# Side-chain swaps in a minibinder against SAP18

A tyrosine on one strand of SAP18, a histone deacetylase complex subunit, lies in the middle of the site explored here with a 77-residue minibinder. Every structure is a prediction and every binding outcome is inferred from one, with nothing measured.

Target: MALESRITQEEIKKEPEKPIDREKTCPLLLRVFTTNNGRHHRVDEFNRGNVPSSELQIYTWMDATLKELTGLVKEVYPDARKKGTMFNFAIVFPDNRSKMYRLKDIGSTVSGRKGTDDAMTLQSQRFQIGDYLDIAITPPNRASLLGPRMRPF

Starting binder: SEKLTIEEVKKRLEELEKKVENGEEVDKKELKLLLENAFDKLRNSTDEKEREELFDILRRLAKVLGGKGKGMVFKKQ

Structure prediction before any mutation:
């Protein structure tokens, strides 16, 4: 399994991405975990069959983009639609040697702004069935509160 | 969650499909129930004919999911 997976990853890098016909392709179930403090969950929260309590279940396809996934998260958490809200995406996956989970940052989106990672897909980041997605949400007010303090006298 | 047989899933799926054809709103809880049952059965199935049937059910559910080709999200209780 692990050797086959590594070889497949290298072969996938060299092949063009296959288009997905969503009307003919079974969806996958993404188990997604969110925070609201800008920090990802600790990897040890995923060990020994455990998961964090803030689970979202997303039925989607491997060509889902970070922008699309952000939109789905906003359906559950409308406050995250506020301009400037940041979404940091990470894949949480098991290390096949240690059987411990690891976290790989993959990209980010920001509400109300176009970003270079918006079009990034799960497929392009080699998301595998059984992996988790962890999304660290940063509300916009943290940064904006610091800006004008130096002005008023 | 409620456990359904494959025949019950198919029957309810037909009803959802009719609602979509008629332009009616689809109940998200019903869609979630059918998705959960289909995935659970597929995970536990080793029969080739049954698995083909479940893949067909999931493709049909995918059409209901995405009138616009978008995924669907549910908060776990």
């Amino acid at each position: 399994m692990a050797l086959e997976s590594r070889i497949t990853q290298e072969e996938i890098k060299k092949e063009p991405e296959k288009p997905i016909d969503r009307e003919k392709t079974c969806p996958l179930l993404l188990r997604v975990f969110t925070t609201n403090n800008g920090r990802h969950h600790r990897v040890d929260e995923f060990n020994r069959g455990n998961v964090p309590s803030s689970e979202l279940q997303i039925y989607t396809w491997m060509d889902a983009t970070l922008k699309e996934l952000t939109g789905l998260v906003k359906e559950v958490y409308p406050d995250a639609r506020k301009k400037g809200t940041m979404f940091n995406f990470a894949i949480v996956f098991p290390d096949n040697r240690s059987k411990m989970y690891r976290l790989k940052d993959i990209g980010s989106t920001v509400s109300g702004r176009k970003g270079t990672d918006d079009a990034m897909t799960l497929q392009s980041q080699r998301f595998q069935i059984g992996d988790y997605l962890d999304i660290a949400i940063t509300p916009p007010n943290r940064a904006s509160l610091l800006g004008p303090r130096m002005r008023p006298f | 969650s409620e456990k359904l047989t494959i025949e019950e899933v198919k029957k309810r799926l037909e009803e959802l499909e009719k609602k979509v054809e008629n332009g009616e709103e689809v109940d998200k809880k019903e869609l979630k129930l059918l998705l959960e049952n289909a995935f659970d059965k597929l995970r536990n199935s080793t029969d080739e004919k049954e698995r083909e049937e479940l893949f067909d059910i999931l493709r049909r559910l995918a059409k209901v999911l995405g009138g616009k080709g978008k995924g669907m999200v549910f908060k776990k209780q």

The binder's Met72, Phe74 and Lys76 pair backbone to backbone with the target's Tyr59, Gln57 and Glu55. The binder's second helix rests on the target's Tyr59, and its third lies along the target's Lys24, Cys26, Pro27 and Trp61. Each variant is built on the running best, initially this design.

## 1. Phe39Lys + Phe55Trp + Leu65His

This variant is predicted to lose a great deal of affinity. Phe39, in helix 2, covers the target's Pro27, Leu28 and Tyr59, and Leu65, in helix 3, meets its Trp61. Neither polar replacement holds a steady contact, while Trp55 trades the target's Cys26 for Gln57. Lost nonpolar packing is the likely cost.

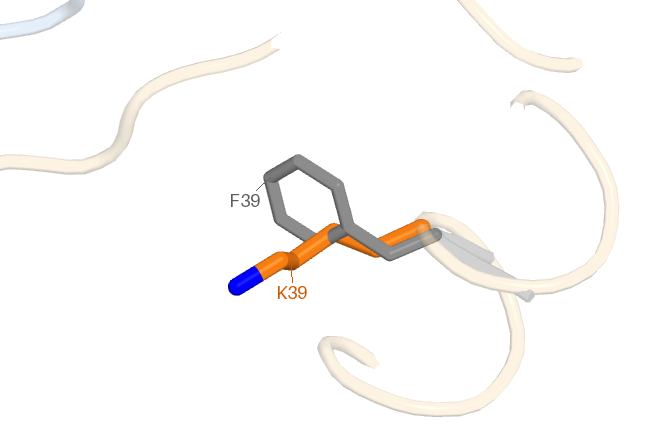
Phe39Lys, with the old binder overlaid on the new pose, the old side chain gray and the new orange; target residues, blue in these close-ups, are too distant to appear. These views use one predicted model apiece and draw its polar contacts as dashes; the description keeps to bonds found in a majority of the models.

## 2. Phe39His

Under Phe39His, predicted binding is worse. Histidine still lies against the target's Leu28 and Tyr59, but hydrogen-bonds to the backbone of Pro27 instead of packing on that residue. The bond apparently cannot repay burying a smaller, more polar ring in a greasy patch.

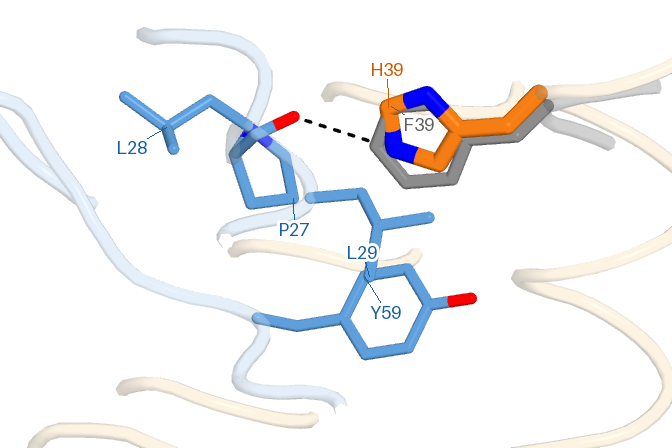
Phe39His with the target's Pro27, Leu28, Leu29 and Tyr59.

## 3. Leu35Tyr + Phe55His + Arg59Trp

The binder with these swaps falls far short of the running best in the prediction. The original Leu35 rests on the target's Tyr59, Phe55 on its Cys26, and Arg59 on its Lys24 and Cys26. The variant has no reliable placement, so crowding by the larger rings is only a guess.

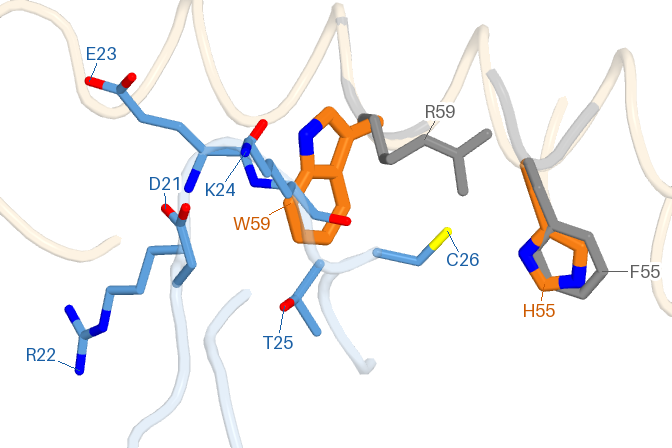
Arg59Trp and Phe55His, overlaid on the earlier pose, beside target residues Asp21 to Cys26.

## 4. Glu36Thr + Ala62Asp + Lys63Phe

This form is expected to grip the target much less tightly, and its position is uncertain. Glu36 and Lys63 only graze the target beforehand, whereas Ala62 sits on its Pro27. A carboxylate forced against that nonpolar ring is a plausible culprit, though untested alone.

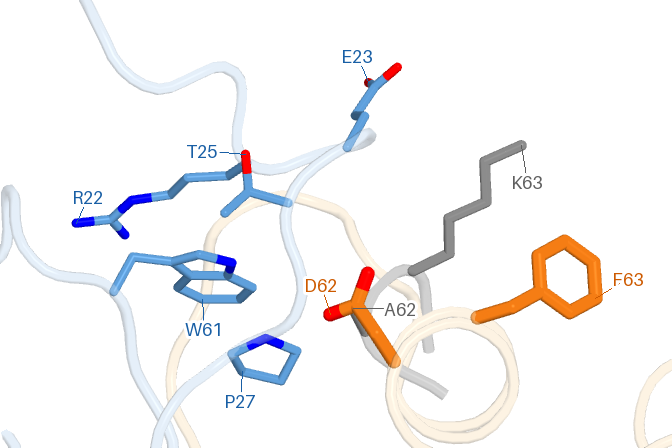
Ala62Asp and Lys63Phe near the target's Arg22, Glu23, Thr25, Pro27 and Trp61.

## 5. Arg59Leu + Ala62Ile + Phe74Leu

According to the prediction, this variant binds far worse than the running best. Leu59 merely brushes the target loop where arginine packs, although Ile62 still meets the target's Pro27. Leu74 keeps its backbone bond to the target's Gln57 but loses phenylalanine's contact with Tyr59, so strand pairing alone seems insufficient.

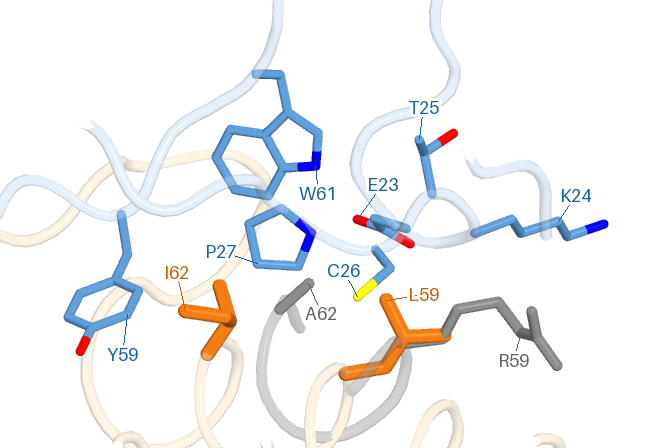
Ala62Ile and Arg59Leu with the target's Glu23 to Pro27, Tyr59 and Trp61.

## 6. Lys70Arg + Met72Leu + Phe74Tyr

The variant loses affinity in the model. Arg70, replacing a loosely engaged loop lysine, reaches the target's Glu68 and Leu72 and forms a salt bridge with its Glu75. Both strand swaps preserve their backbone bonds, and Tyr74 still packs on the target's Tyr59. These contacts do not explain the decline.

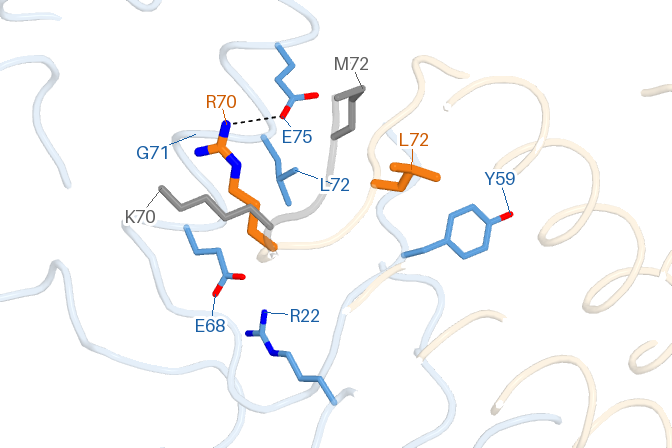
Lys70Arg and Met72Leu near the target's Tyr59, Glu68, Leu72 and Glu75.

## 7. Leu65Trp

With Leu65Trp, computed binding is far better. Leucine at the end of helix 3 reaches only the target's Trp61, while tryptophan spans its Pro27, Tyr59 and Trp61. The broad indole probably suits this cluster of rings by burying more nonpolar surface. The binder's Glu36 also gains a hydrogen bond to the target's Gln57, and its Leu58 reaches Pro27. This becomes the running best.

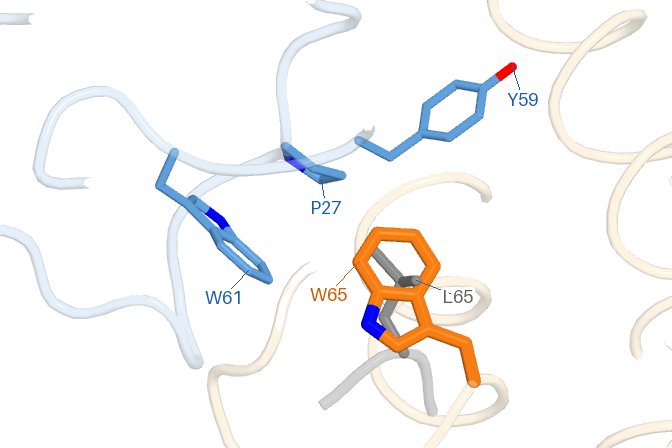
Leu65Trp with the target's Pro27, Tyr59 and Trp61.

## 8. Lys32Glu + Phe39Leu + Gly69Met

The binder with this trio is predicted to underperform the running best by a wide margin. Position 32 skims the target's Gln57 either way. Met69 keeps glycine's backbone bond to the target's Arg22 and adds packing nearby. Leu39, however, retains only the target's Tyr59, losing Pro27, Leu28 and Leu29, which again suggests a need for phenylalanine's broad nonpolar face.

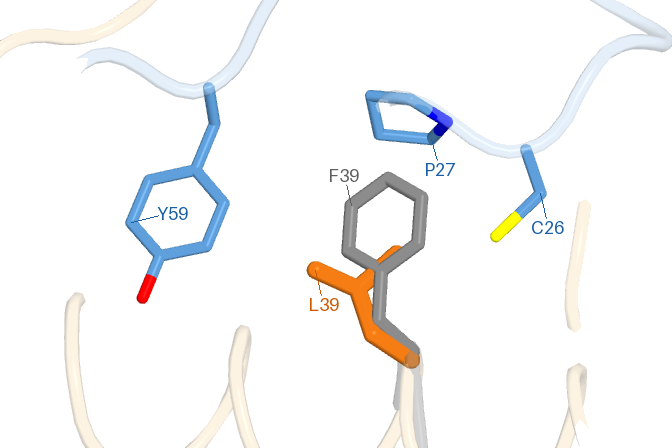
Phe39Leu, with the old binder overlaid on the new pose, near the target's Cys26, Pro27 and Tyr59.

## 9. Gly66Leu

The Gly66Leu form has a much weaker modelled grip. Gly66, just past helix 3, has no steady target contact, and leucine only grazes the target's Glu23 and Trp61. The binder's Glu36 loses its bond to Gln57, and its Leu58 leaves Pro27. Glycine may permit a backbone turn that leucine strains.

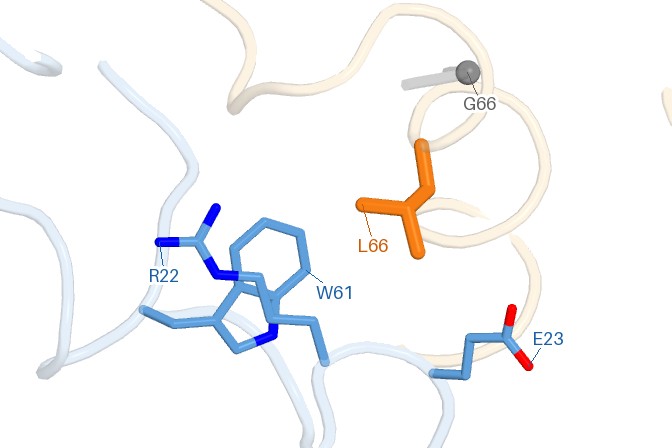
Gly66Leu, with the old binder overlaid on the new pose, beside the target's Arg22, Glu23 and Trp61.

## 10. Gln77Ser

The prediction has Gln77Ser binding worse than the running best. Neither side chain at the binder's last position engages the target steadily, and the binder's Lys75 actually gains packing on the target's Leu56. The contacts offer no reason for the loss.

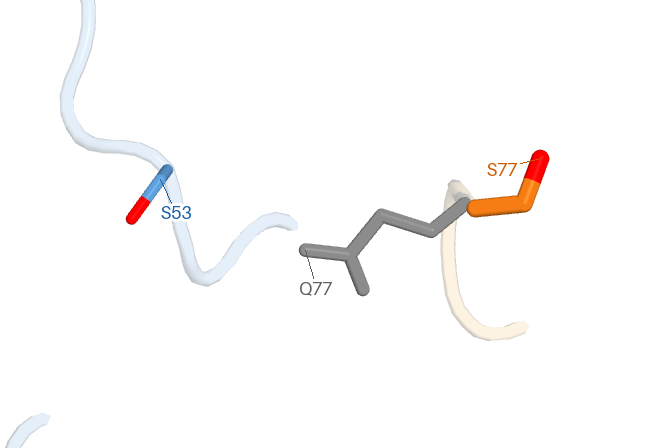
Gln77Ser near the target's Ser53.

## 11. Lys11Glu + Arg43Phe + Gly71Ser

This variant gains predicted affinity. Positions 11 and 43, in helices 1 and 2, have no steady target contact before or after. Gly71, just ahead of the binder's strand, is only lightly engaged, whereas serine hydrogen-bonds to the target's Thr60 and Glu68 and packs on its Thr60 and Leu72. A small hydroxyl suits those polar partners and is the likeliest contributor, but it is not isolated. All three swaps join the running best.

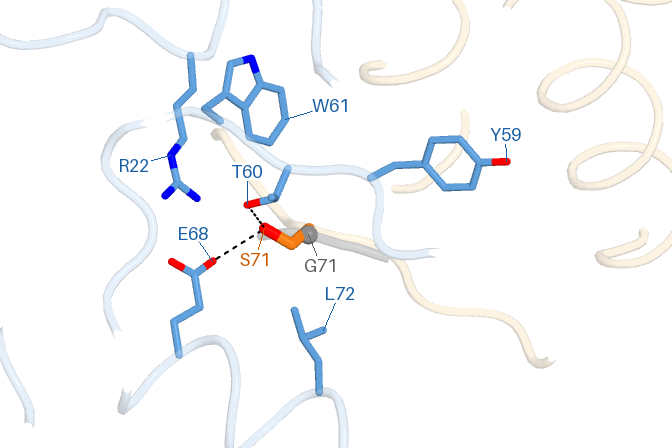
Gly71Ser with the target's Tyr59, Thr60, Trp61, Glu68 and Leu72.

## 12. Phe55Glu + Trp65Met + Gly66Leu

Under these swaps, binding is expected to be far worse. Glu55 in the binder all but abandons the target's Cys26, and Met65 keeps the target's Tyr59 and Trp61 but loses Pro27. Leu66 now packs on the target's Arg22, Glu23 and Trp61, while the binder's Gly69 loses its bond to Arg22. The added packing seems not to offset those losses.

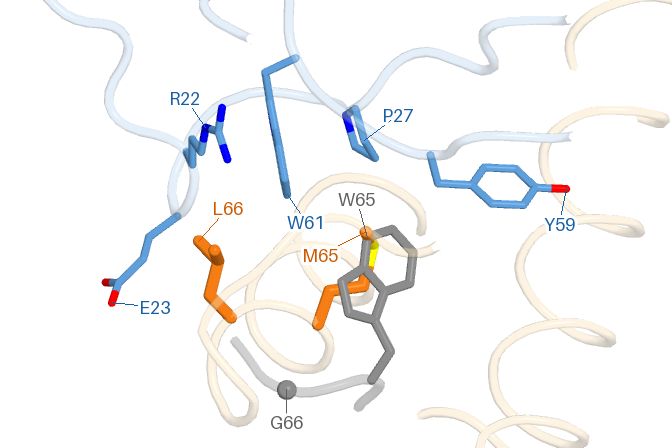
Trp65Met and Gly66Leu with the target's Arg22, Glu23, Pro27, Tyr59 and Trp61.

## 13. Glu15Val + Lys28Pro + Gly66Leu

The binder with these changes trails the running best badly in the model. None of the three positions holds a target contact before or after, yet the binder's Leu58 and Trp65 both leave the target's Pro27. The effect looks indirect, perhaps through strain at position 66 or proline disturbing helix 2.

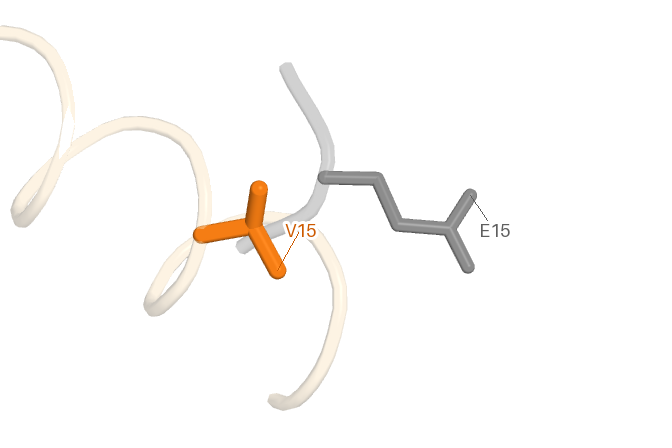
Glu15Val, with no target residue close enough to draw.

## 14. Gly66Leu

On the current running best, the Gly66Leu form is predicted to grip far less tightly. Leu66 makes no steady contact, and the binder's Leu58 and Trp65 again lose the target's Pro27. This swap alone thus reproduces the pattern of variant 13, supporting a role for glycine in positioning its neighbours.

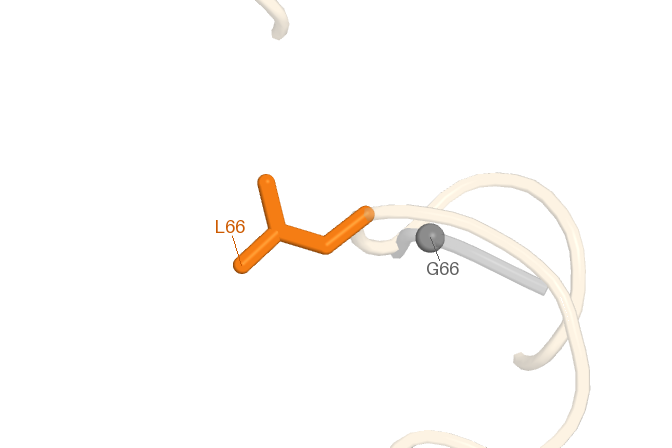
Gly66Leu, with no target residue within drawing range.

## 15. Lys68Thr + Lys70Trp + Val73Thr

According to the prediction, this variant binds far worse, with no trustworthy pose. The two loop lysines barely reach the target beforehand, but Val73 nestles among its Ile58, Leu72, Glu75 and Val76. Threonine has valine's shape yet would bring a hydroxyl into that mostly nonpolar pocket, one possible cause.

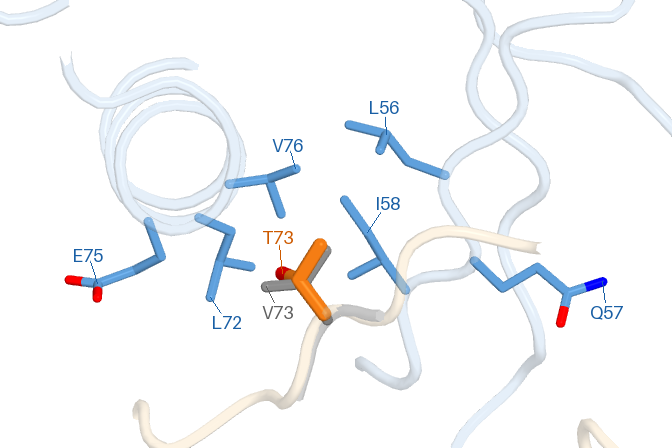
Val73Thr with the target's Leu56, Gln57, Ile58, Leu72, Glu75 and Val76.

## 16. Leu35Met + Leu58Gln + Ser71Gly

The variant suffers a large loss of computed affinity. Met35 preserves leucine's contact with the target's Tyr59, but polar Gln58 only skims the Cys26 and Pro27 that leucine covers. Gly71 gives up serine's hydrogen bonds to the target's Thr60 and Glu68. Either loss could contribute.

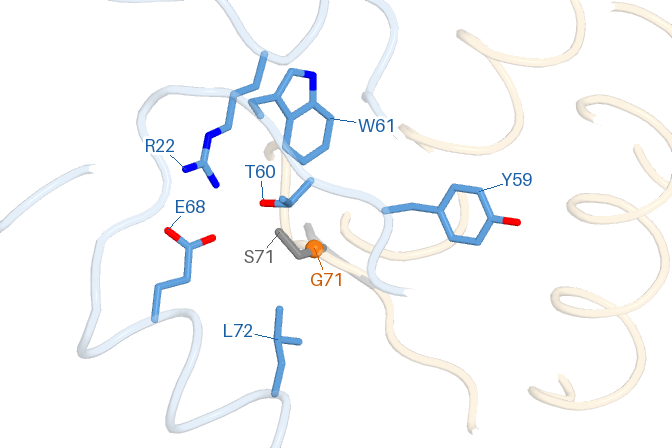
Ser71Gly near the target's Tyr59, Thr60, Trp61, Glu68 and Leu72.

## 17. Phe55Tyr + Met72Asn + Lys76Gln

With these swaps, predicted binding is worse. Tyr55 stays on the target's Cys26, and Asn72 keeps the backbone bond to its Tyr59. Gln76 removes a positive charge near the target's Arg31 and hydrogen-bonds to its Gln57, while the binder's Glu36 loses its own bond to that residue. The contacts give no clear cause.

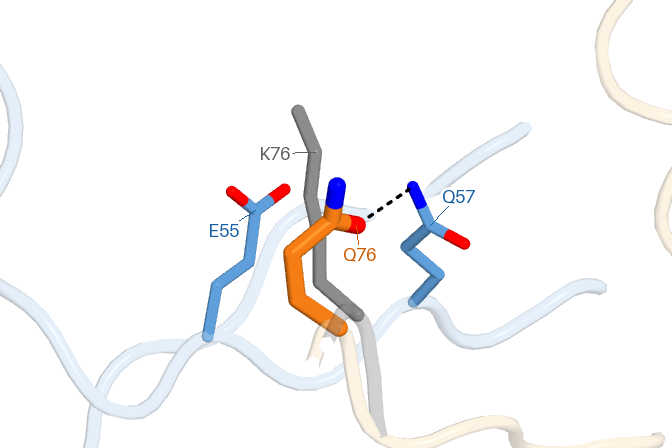
Lys76Gln with the target's Glu55 and Gln57.

## What the predictions favor

The overall best is variant 11, carrying Lys11Glu + Arg43Phe + Leu65Trp + Gly71Ser. Its modelled interface is confident, and it is predicted to bind far better than the start.

Final binder: SEKLTIEEVKERLEELEKKVENGEEVDKKELKLLLENAFDKLFNSTDEKEREELFDILRRLAKVWGGKGKSMVFKKQ

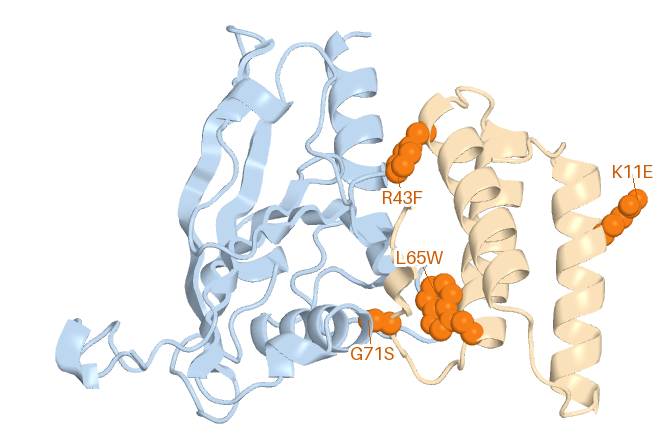
The final complex, target pale blue and binder pale orange, with side chains that differ from the start as orange spheres.

The predictions favor broad nonpolar rings against the target's Pro27, Tyr59 and Trp61. Single swaps support tryptophan at binder position 65 and phenylalanine at 39, along with glycine at 66 and, for unclear reasons, glutamine at 77.

Combined swaps give weaker support to Leu35 and Phe74 on the target's Tyr59, and to Phe55, Leu58, Arg59 and a small Ala62 along its Thr25 to Pro27 loop. They also favor Ser71 for the target's Thr60 and Glu68, and nonpolar Val73 beside its Ile58, with the binder's strand staying paired through positions 72, 74 and 76.

The models argue against polar or charged groups on the nonpolar patch, smaller side chains at 39 or 65, and leucine in the turn at 66. They also caution against trusting an added hydrogen bond or salt bridge, since several variants gain one and still lose predicted affinity.